User: The target is a helix-turn-helix domain-containing protein from Rhodobacterales.

Target sequence: MPKLNRFEWLKAVLQSADLNSSTKAVASALSVQFANDKTGQLNPSLKTLDEFLAGMSLATIKRCLKQLVEFGWLFRSEGRGAGNHTEYDFRAPAKIIPFRPKK

Starting minibinder sequence: SDKADKVIDAAEDLFENSDNPYLEKMKKLAKKLDDNPDSPPFVFLLPFVRMLYILIKEEGYSPDDAIKFVKDFFEALAKTDPGIKAIYKELQ

In silico complex, binder last:
Amino acid sequence: MPKLNRFEWLKAVLQSADLNSSTKAVASALSVQFANDKTGQLNPSLKTLDEFLAGMSLATIKRCLKQLVEFGWLFRSEGRGAGNHTEYDFRAPAKIIPFRPKK
Amino acid sequence: SDKADKVIDAAEDLFENSDNPYLEKMKKLAKKLDDNPDSPPFVFLLPFVRMLYILIKEEGYSPDDAIKFVKDFFEALAKTDPGIKAIYKELQ
């Protein structure tokens, strides 16, 4: 399992000309605080993101997540388990293959 | 403010029991930027500290190697965001 895969993803996000600084800050939090490298889970609530990001409103966080999804950096799905929590997955736009490597 | 306090607390937790001069740089920077906590340099401080934490505490990097790694990340960001360029210069 690549130990720094989330950081490679984040570096690509930070280099994007299409994303603003607030969106890059949300992506940074997803990568460095909330991604679980052991389980592959990435499912922070909006409240949890707000608490970590200090000074970013829930409305702004929602817009940033939408931008990450729309530009292909994030895949959004329904989670497993009792709560049906929103789950996220790191993706890359077309020049980085988003296909899962599992055979 | 409370936002700057969160950055300072995270930095102190990371460098606990250390005379690392980077701790004082982080605290000084958090206080300097506190007047504009929605600014791009400020909103990246806590993720920056968290990245250092992962590298040092979870990946076994020395503090110097971890700082170099994170500076390379900020350098990439500074190319596309003038506000981040300022924080990159402060973290030299």

Advisor: Every structure and binding change here is a computational prediction, unconfirmed by measurement.

User: The first round puts valine in place of the binder's Glu59, which forms a salt bridge from helix 3 to target Lys3. Does this weaken or strengthen predicted binding?

Advisor: Neither; it holds about steady. Val59 makes no lasting target contact, suggesting the salt bridge contributes little. The starting design remains the template, the best so far, on which each round builds.

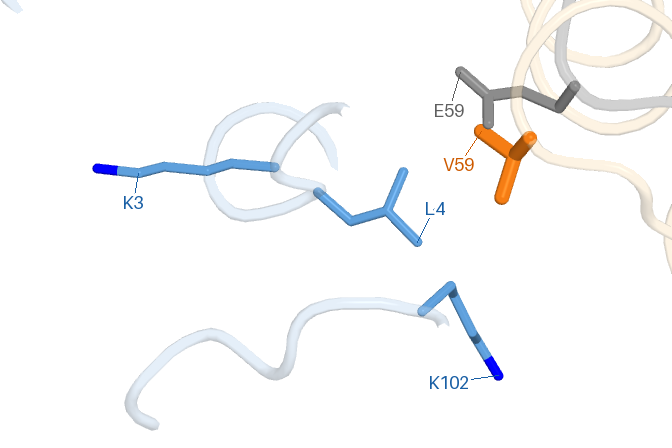
Valine in place of Glu59 near target Lys3 and Leu4, with the old side chain gray, the new one orange and target residues blue. Throughout, dashed lines are the polar contacts of just the one model drawn; a bond that most other predictions lack is treated as absent in the text.

User: Next is arginine in place of Asp81, a loop residue hydrogen-bonded to target Ser21. True or false: this would favor predicted binding.

Advisor: False; it is predicted to disfavor binding strongly, and no reliable pose emerges. A long, positive side chain may be unwelcome so near target Lys24.

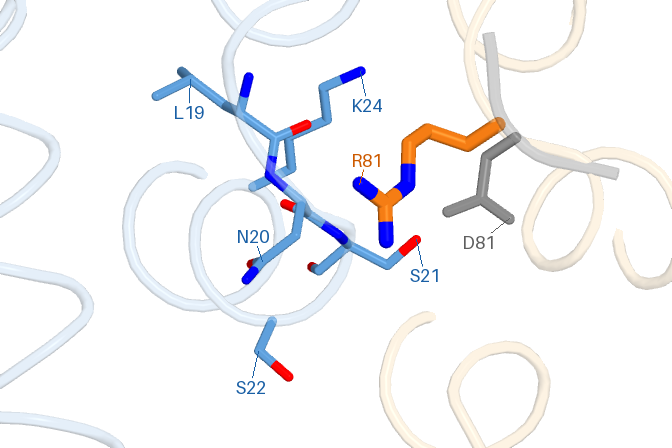
Arginine in place of Asp81, overlaid on the template's pose near target Ser21 and Lys24.

User: Take glutamate in place of Ile54 and glutamine in place of Phe73. Ile54, in helix 3, touches target Phe7 and Val32; Phe73, in helix 4, touches target Phe7, Leu10, Lys11 and Leu14. Does this variant bind less well in the predictions?

Advisor: Yes, far less well, with no dependable placement. Two polar replacements probably cost too much hydrophobic packing around target Phe7, though neither can be blamed individually.

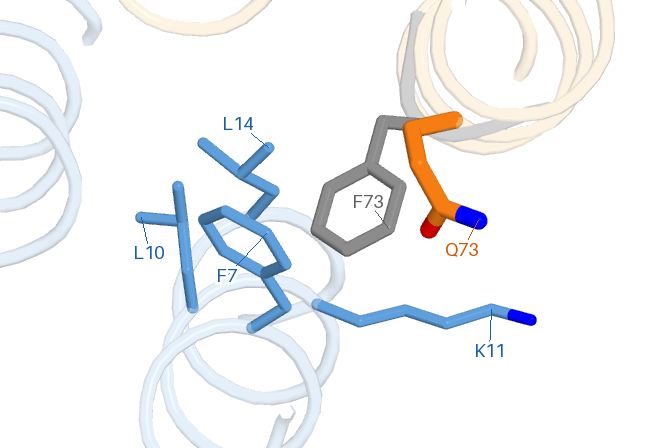
Glutamine in place of Phe73, overlaid on the template's pose beside target Phe7, Leu10, Lys11 and Leu14.

User: Arg50, in helix 3, lies against target Val32, Gln33 and Phe52 and hydrogen-bonds to that glutamine. Would phenylalanine in place of Arg50 be expected to bind less well?

Advisor: Yes, predicted binding falls sharply, and the pose is uncertain. A rigid, uncharged ring may be a poor substitute for a flexible chain with a charged tip.

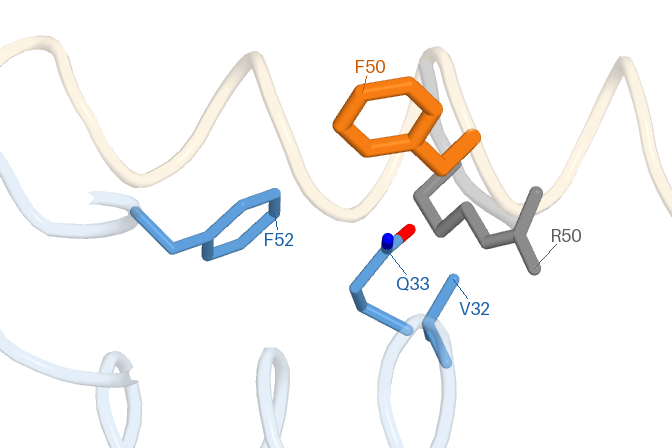
Phenylalanine in place of Arg50, beside target Val32, Gln33 and Phe52.

User: Now combine methionine in place of Pro47, phenylalanine in place of Arg50, methionine in place of Ile54 and threonine in place of Asp81. Pro47, in helix 3, touches target Ser28 and Phe52; the others sit as described. Could these boost predicted affinity?

Advisor: No, they likely reduce it greatly. There is no trustworthy pose to interpret. Phenylalanine at 50 is damaging alone, so it may mask whatever the other mutations do.

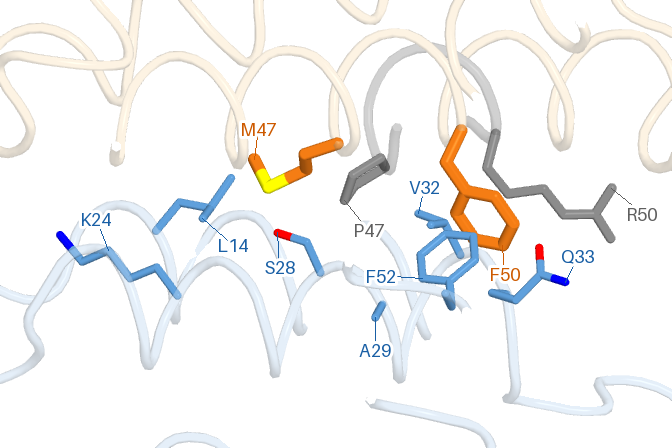
Methionine in place of Pro47 and phenylalanine in place of Arg50, overlaid on the template's pose near target Ser28, Val32, Gln33 and Phe52.

User: Leu55, in helix 3, rests on target Phe7. Does proline in place of Leu55 weaken or strengthen modelled binding?

Advisor: It weakens it, leaving the binder's placement unresolved. Proline lacks the backbone amide hydrogen that a helix relies on, so it may distort this stretch of the interface.

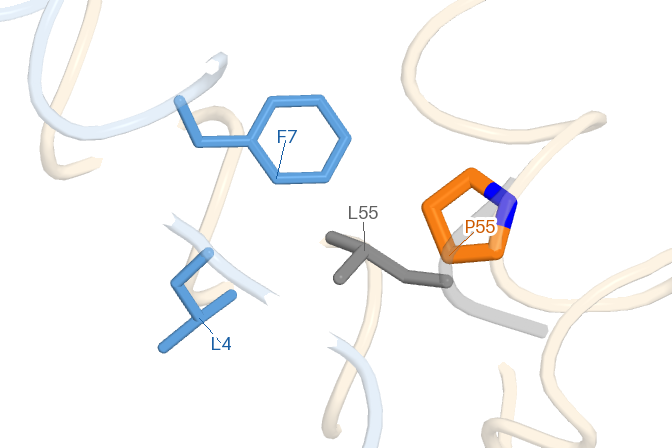
Proline in place of Leu55, near target Leu4 and Phe7.

User: Consider proline in place of Leu23, leucine in place of Pro47, isoleucine in place of Ala76 and serine in place of Thr80. Leu23, in helix 2, has no steady target contact, while Pro47 meets target Ser28 and Phe52. In helix 4, Ala76 and Thr80 touch target Gln15, and Thr80 hydrogen-bonds to target Lys24 and the backbone of target Leu14. True or false: this set would favor predicted binding.

Advisor: True, and all four mutations enter the template. Leu47 keeps proline's partners and adds target Ala29 and Val32, while Ile76 spans target Lys11, Leu14 and Gln15. Pro23 and Ser80 make no steady contact. The larger hydrophobic side chains at 47 and 76 plausibly fill the interface better, although no mutation is isolated.

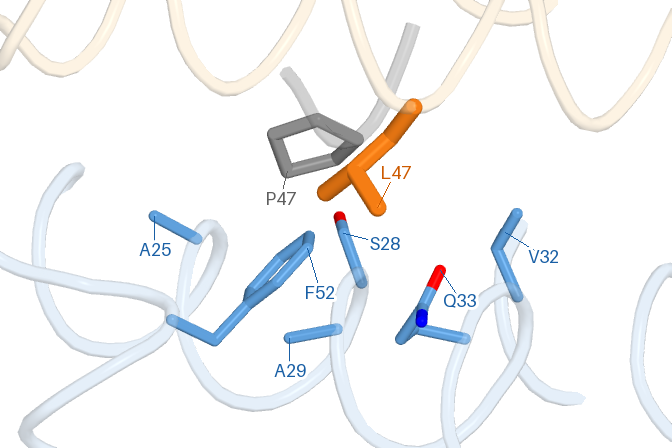
Leucine in place of Pro47, among target Ser28, Ala29, Val32 and Phe52.

User: Next come asparagine in place of Phe44, which touches target Ala25 from helix 3, and valine in place of Ile76, with the contacts just described. Is this variant predicted to bind less well than the template?

Advisor: Yes, less well. Asn44 loses hold of the target, and Val76 reaches only target Leu14. Both shed nonpolar surface, which probably accounts for the decline.

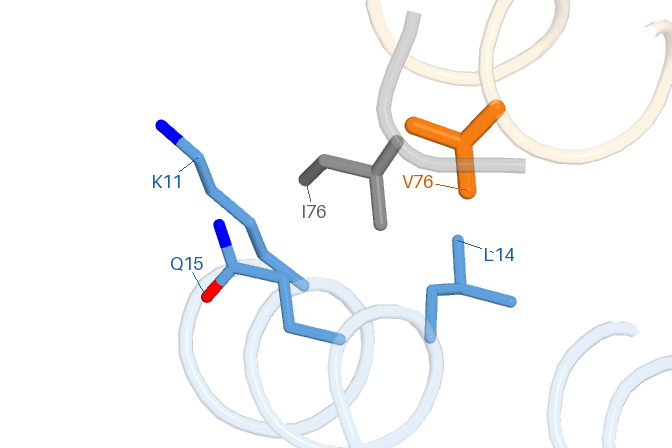
Valine in place of Ile76, beside target Lys11, Leu14 and Gln15.

User: In this template, Arg50 leans on target Val32 and hydrogen-bonds to its backbone. Would leucine in place of Arg50 give poorer predicted binding?

Advisor: Yes, poorer. Leu50 only grazes target Val32 and Gln33. Like phenylalanine, it lacks arginine's reach and charge, which this position seems to need.

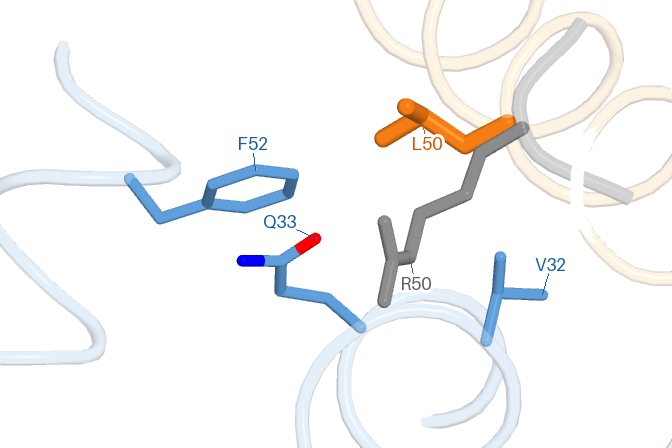
Leucine in place of Arg50, near target Val32, Gln33 and Phe52.

User: This round has leucine in place of Ile54, methionine in place of Leu55, tyrosine in place of Phe73 and glutamate in place of Asp81. Ile54 touches target Phe7, Leu55 skims target Leu4 and Phe7, Phe73 covers target Phe7, Leu10, Lys11 and Leu14, and Asp81 brushes target Ser21. Could these raise computed affinity?

Advisor: No, they likely lower it. Leu54 and Met55 meet target Phe7, and Glu81 hydrogen-bonds to target Ser21. Tyr73 leaves target Phe7 and Lys11 and hydrogen-bonds to target Ser28, and the pose shifts. The new bonds may not repay that rearrangement.

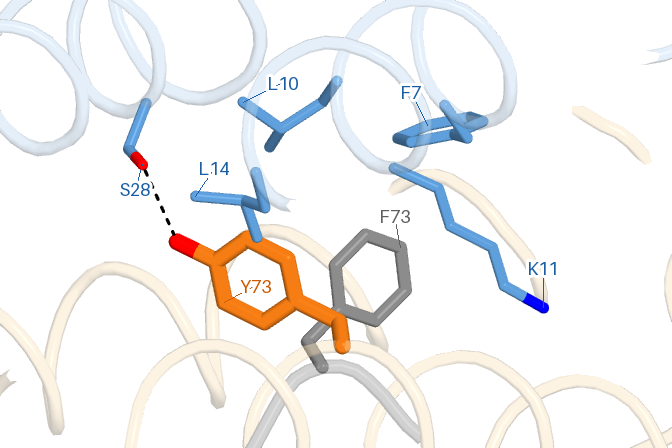
Tyrosine in place of Phe73, with target Phe7, Leu10, Lys11, Leu14 and Ser28.

User: Met51, in helix 3, nestles against target Phe7 and Val32. Does phenylalanine in place of Met51 weaken or strengthen predicted binding?

Advisor: It weakens it. Phe51 keeps both partners, while binder Ile76 loses target Lys11 and binder Leu77 gains target Lys24. These contacts don't clearly explain the result; flexible methionine may simply fit better.

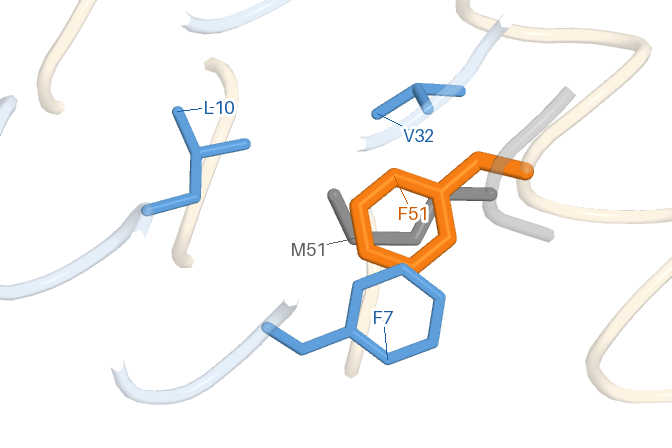
Phenylalanine in place of Met51, beside target Phe7, Leu10 and Val32.

User: Take tyrosine in place of both Leu47 and Phe73. Leu47 touches target Ser28, Ala29, Val32 and Phe52, and Phe73 still covers the patch around target Leu10. True or false: the pair would favor modelled binding.

Advisor: False; modelled binding is much weaker, without a credible pose. Two bulky, hydroxyl-tipped rings may crowd the interface, though their effects can't be separated.

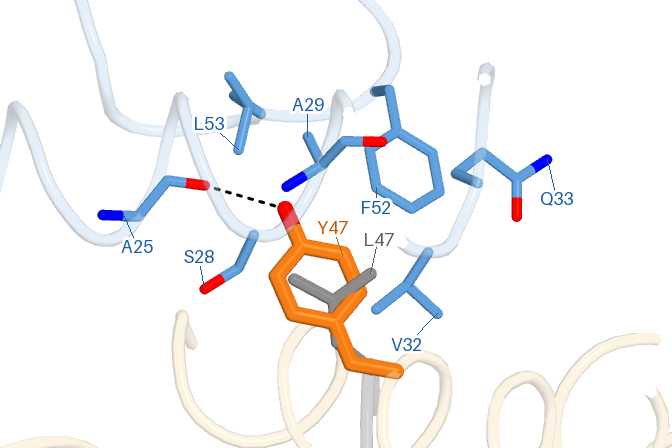
Tyrosine in place of Leu47, among target Ser28, Ala29, Val32 and Phe52.

User: What about glutamate in place of Phe73, the ring lying on target Phe7, Leu10, Lys11 and Leu14? Is that variant predicted to bind less well?

Advisor: No, it is predicted to bind better and becomes the template. Glu73 touches target Phe7 and Lys11 and hydrogen-bonds to that lysine's backbone. Binder Phe74 now covers target Leu10 and Leu14, although binder Phe44 and Ile76 lose contacts. Glutamate may suit the positive lysine nearby while the neighboring ring takes over the hydrophobic work.

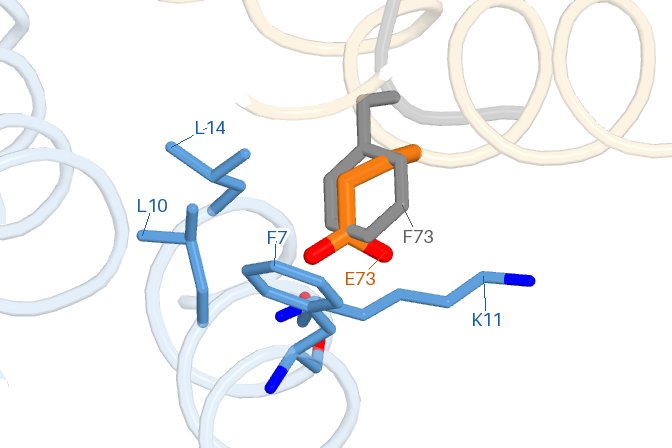
Glutamate in place of Phe73, beside target Phe7, Leu10, Lys11 and Leu14.

User: Now come lysine in place of Leu47, phenylalanine in place of Ile54, lysine in place of Leu55 and serine in place of Asp81. Leu47 sits as before, Ile54 and Leu55 touch target Phe7, and Asp81 grazes target Ser21. Could these boost predicted affinity?

Advisor: No, they likely cut it severely, and no convincing pose appears. Burying lysine charges against nonpolar target surface is a plausible cause, though the other mutations may contribute.

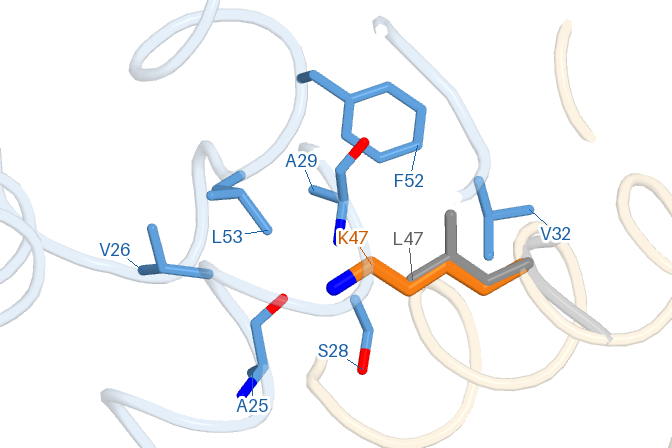
Lysine in place of Leu47, overlaid on the template's pose near target Ser28, Ala29, Val32 and Phe52.

User: Val43, in helix 3, touches target Phe52, and Asp81 still skims target Ser21. Does arginine in place of Val43, with tyrosine in place of Asp81, weaken or strengthen computed binding?

Advisor: It weakens it greatly. Arg43 keeps target Phe52 and hydrogen-bonds to the backbone of target Glu51, and Tyr81 rests on target Ser21. However, binder Phe74 loses target Leu10 and Leu14, and binder Leu77 loses target Ser21. The lost packing may outweigh the additions.

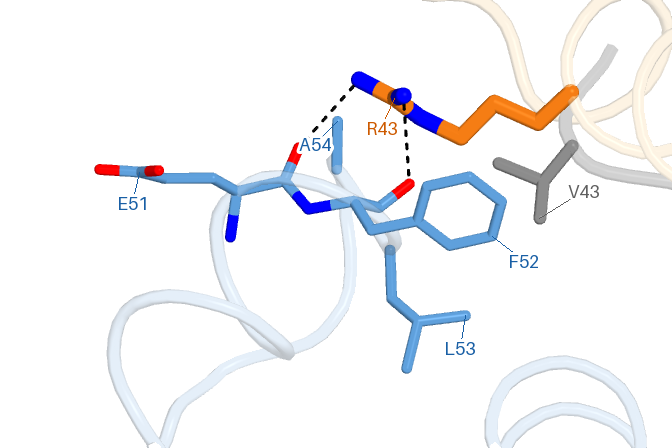
Arginine in place of Val43, near target Glu51 and Phe52.

User: Arg50 now touches target Val32 and Gln33 and hydrogen-bonds to both. True or false: lysine in place of Arg50 would favor predicted binding.

Advisor: False; predicted binding is essentially unaffected, so the template stays. Lys50 touches target Val32 without either hydrogen bond, suggesting that a long, positive side chain matters more than those particular bonds.

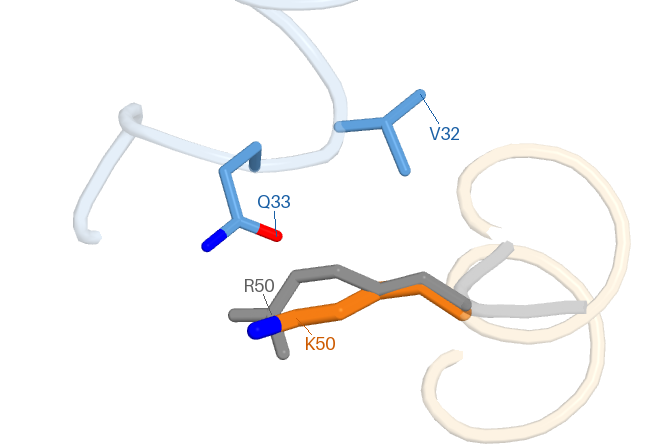
Lysine in place of Arg50, beside target Val32 and Gln33.

User: Pair that lysine in place of Arg50 with leucine in place of Val43, the neighbor of target Phe52. Is this variant expected to bind less well?

Advisor: No, about as well in the predictions. Leu43 reaches target Phe52 and Leu53, and Lys50 hydrogen-bonds to target Gln33. Both mutations conserve the side chain's character, which probably explains the tolerance. Neither is carried forward.

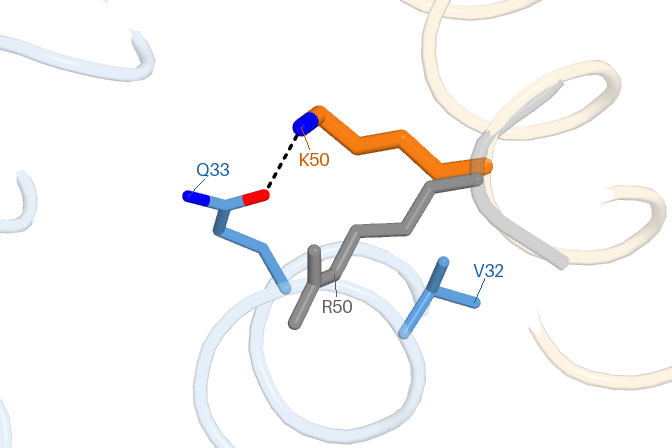
Lysine in place of Arg50 in the paired variant, with target Val32 and Gln33.

User: Take valine in place of Leu46, which brushes target Phe52 from helix 3, and isoleucine in place of Glu73, which contacts target Phe7 and Lys11. Would predicted binding be poorer?

Advisor: Yes, poorer. Val46 still only skims target Phe52, and Ile73 sits loosely against target Phe7, Leu10, Lys11 and Leu14. Glutamate's hydrogen bond disappears, as does binder Phe74's packing. That points toward position 73, without isolating it.

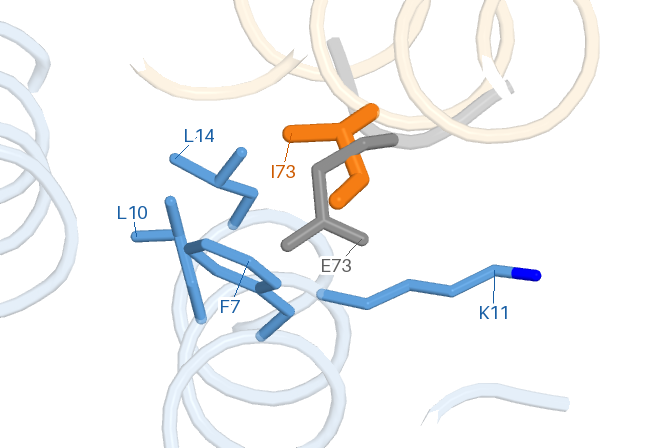
Isoleucine in place of Glu73, near target Phe7, Leu10, Lys11 and Leu14.

User: Consider leucine in place of Pro40, a helix 3 residue with no steady target contact, and isoleucine in place of Phe74, which covers target Leu10 and Leu14 from helix 4. Would this variant be expected to bind less well?

Advisor: No, it is expected to bind better, and both mutations join the template. Leu40 meets target Ser21 and Ser22, binder Phe44 gains target Lys24 and Ala25, and binder Asp38 gains target Gly55. Ile74 makes no lasting contact, so the benefit may come from closer packing at the start of helix 3, though neither mutation is tested alone.

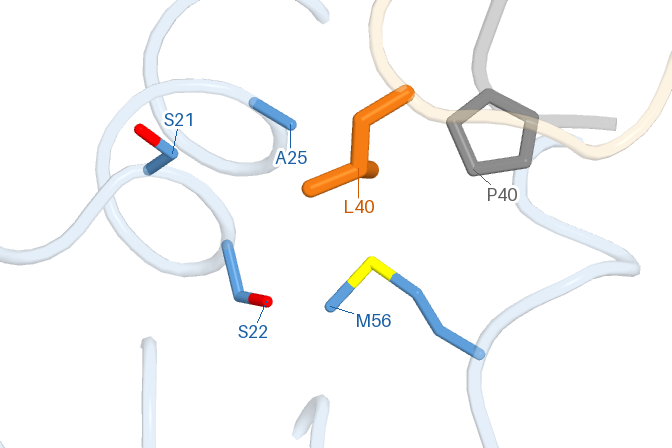
Leucine in place of Pro40, with target Ser21, Ser22, Ala25 and Met56.

User: Which design is best overall?

Advisor: This latest template, whose predicted binding is far better than the starting design's, with a confidently modelled interface. It carries Pro23, Leu40, Leu47, Glu73, Ile74, Ile76 and Ser80.

Final sequence: SDKADKVIDAAEDLFENSDNPYPEKMKKLAKKLDDNPDSLPFVFLLLFVRMLYILIKEEGYSPDDAIKFVKDEIEILAKSDPGIKAIYKELQ

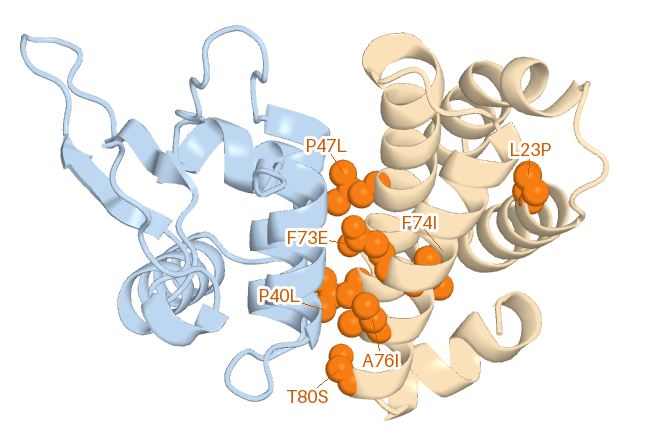
The whole final complex, with the target pale blue, the binder pale orange and side chains that differ from the start as orange spheres.

User: What does this target want from a binder?

Advisor: The predictions favor a hydrophobic face along binder helix 3. Leu40 and Phe44 cover the stretch from target Ser21 to Ser28, Leu47 sits against target Ala29, Val32 and Phe52, and Met51, Ile54 and Leu55 gather around target Phe7. Binder position 50 does best with a long, positive side chain, arginine or lysine, beside target Val32 and Gln33.

On binder helix 4, they favor glutamate at 73 by target Lys11, and isoleucine at 76 across target Lys11, Leu14 and Gln15. Binder Ser80 and Asp81 supply short polar groups that hydrogen-bond to target Lys24 and Ser21, respectively. The choices at 40, 44, 47, 54, 76 and 80 rest only on combined mutations.

The predictions disfavor phenylalanine or leucine at binder position 50, phenylalanine at 51, proline at 55 and arginine at 81. With less certainty, they also argue against tyrosine at 47 or 73, smaller side chains at 44 and 76, and charges at 47, 54 or 55.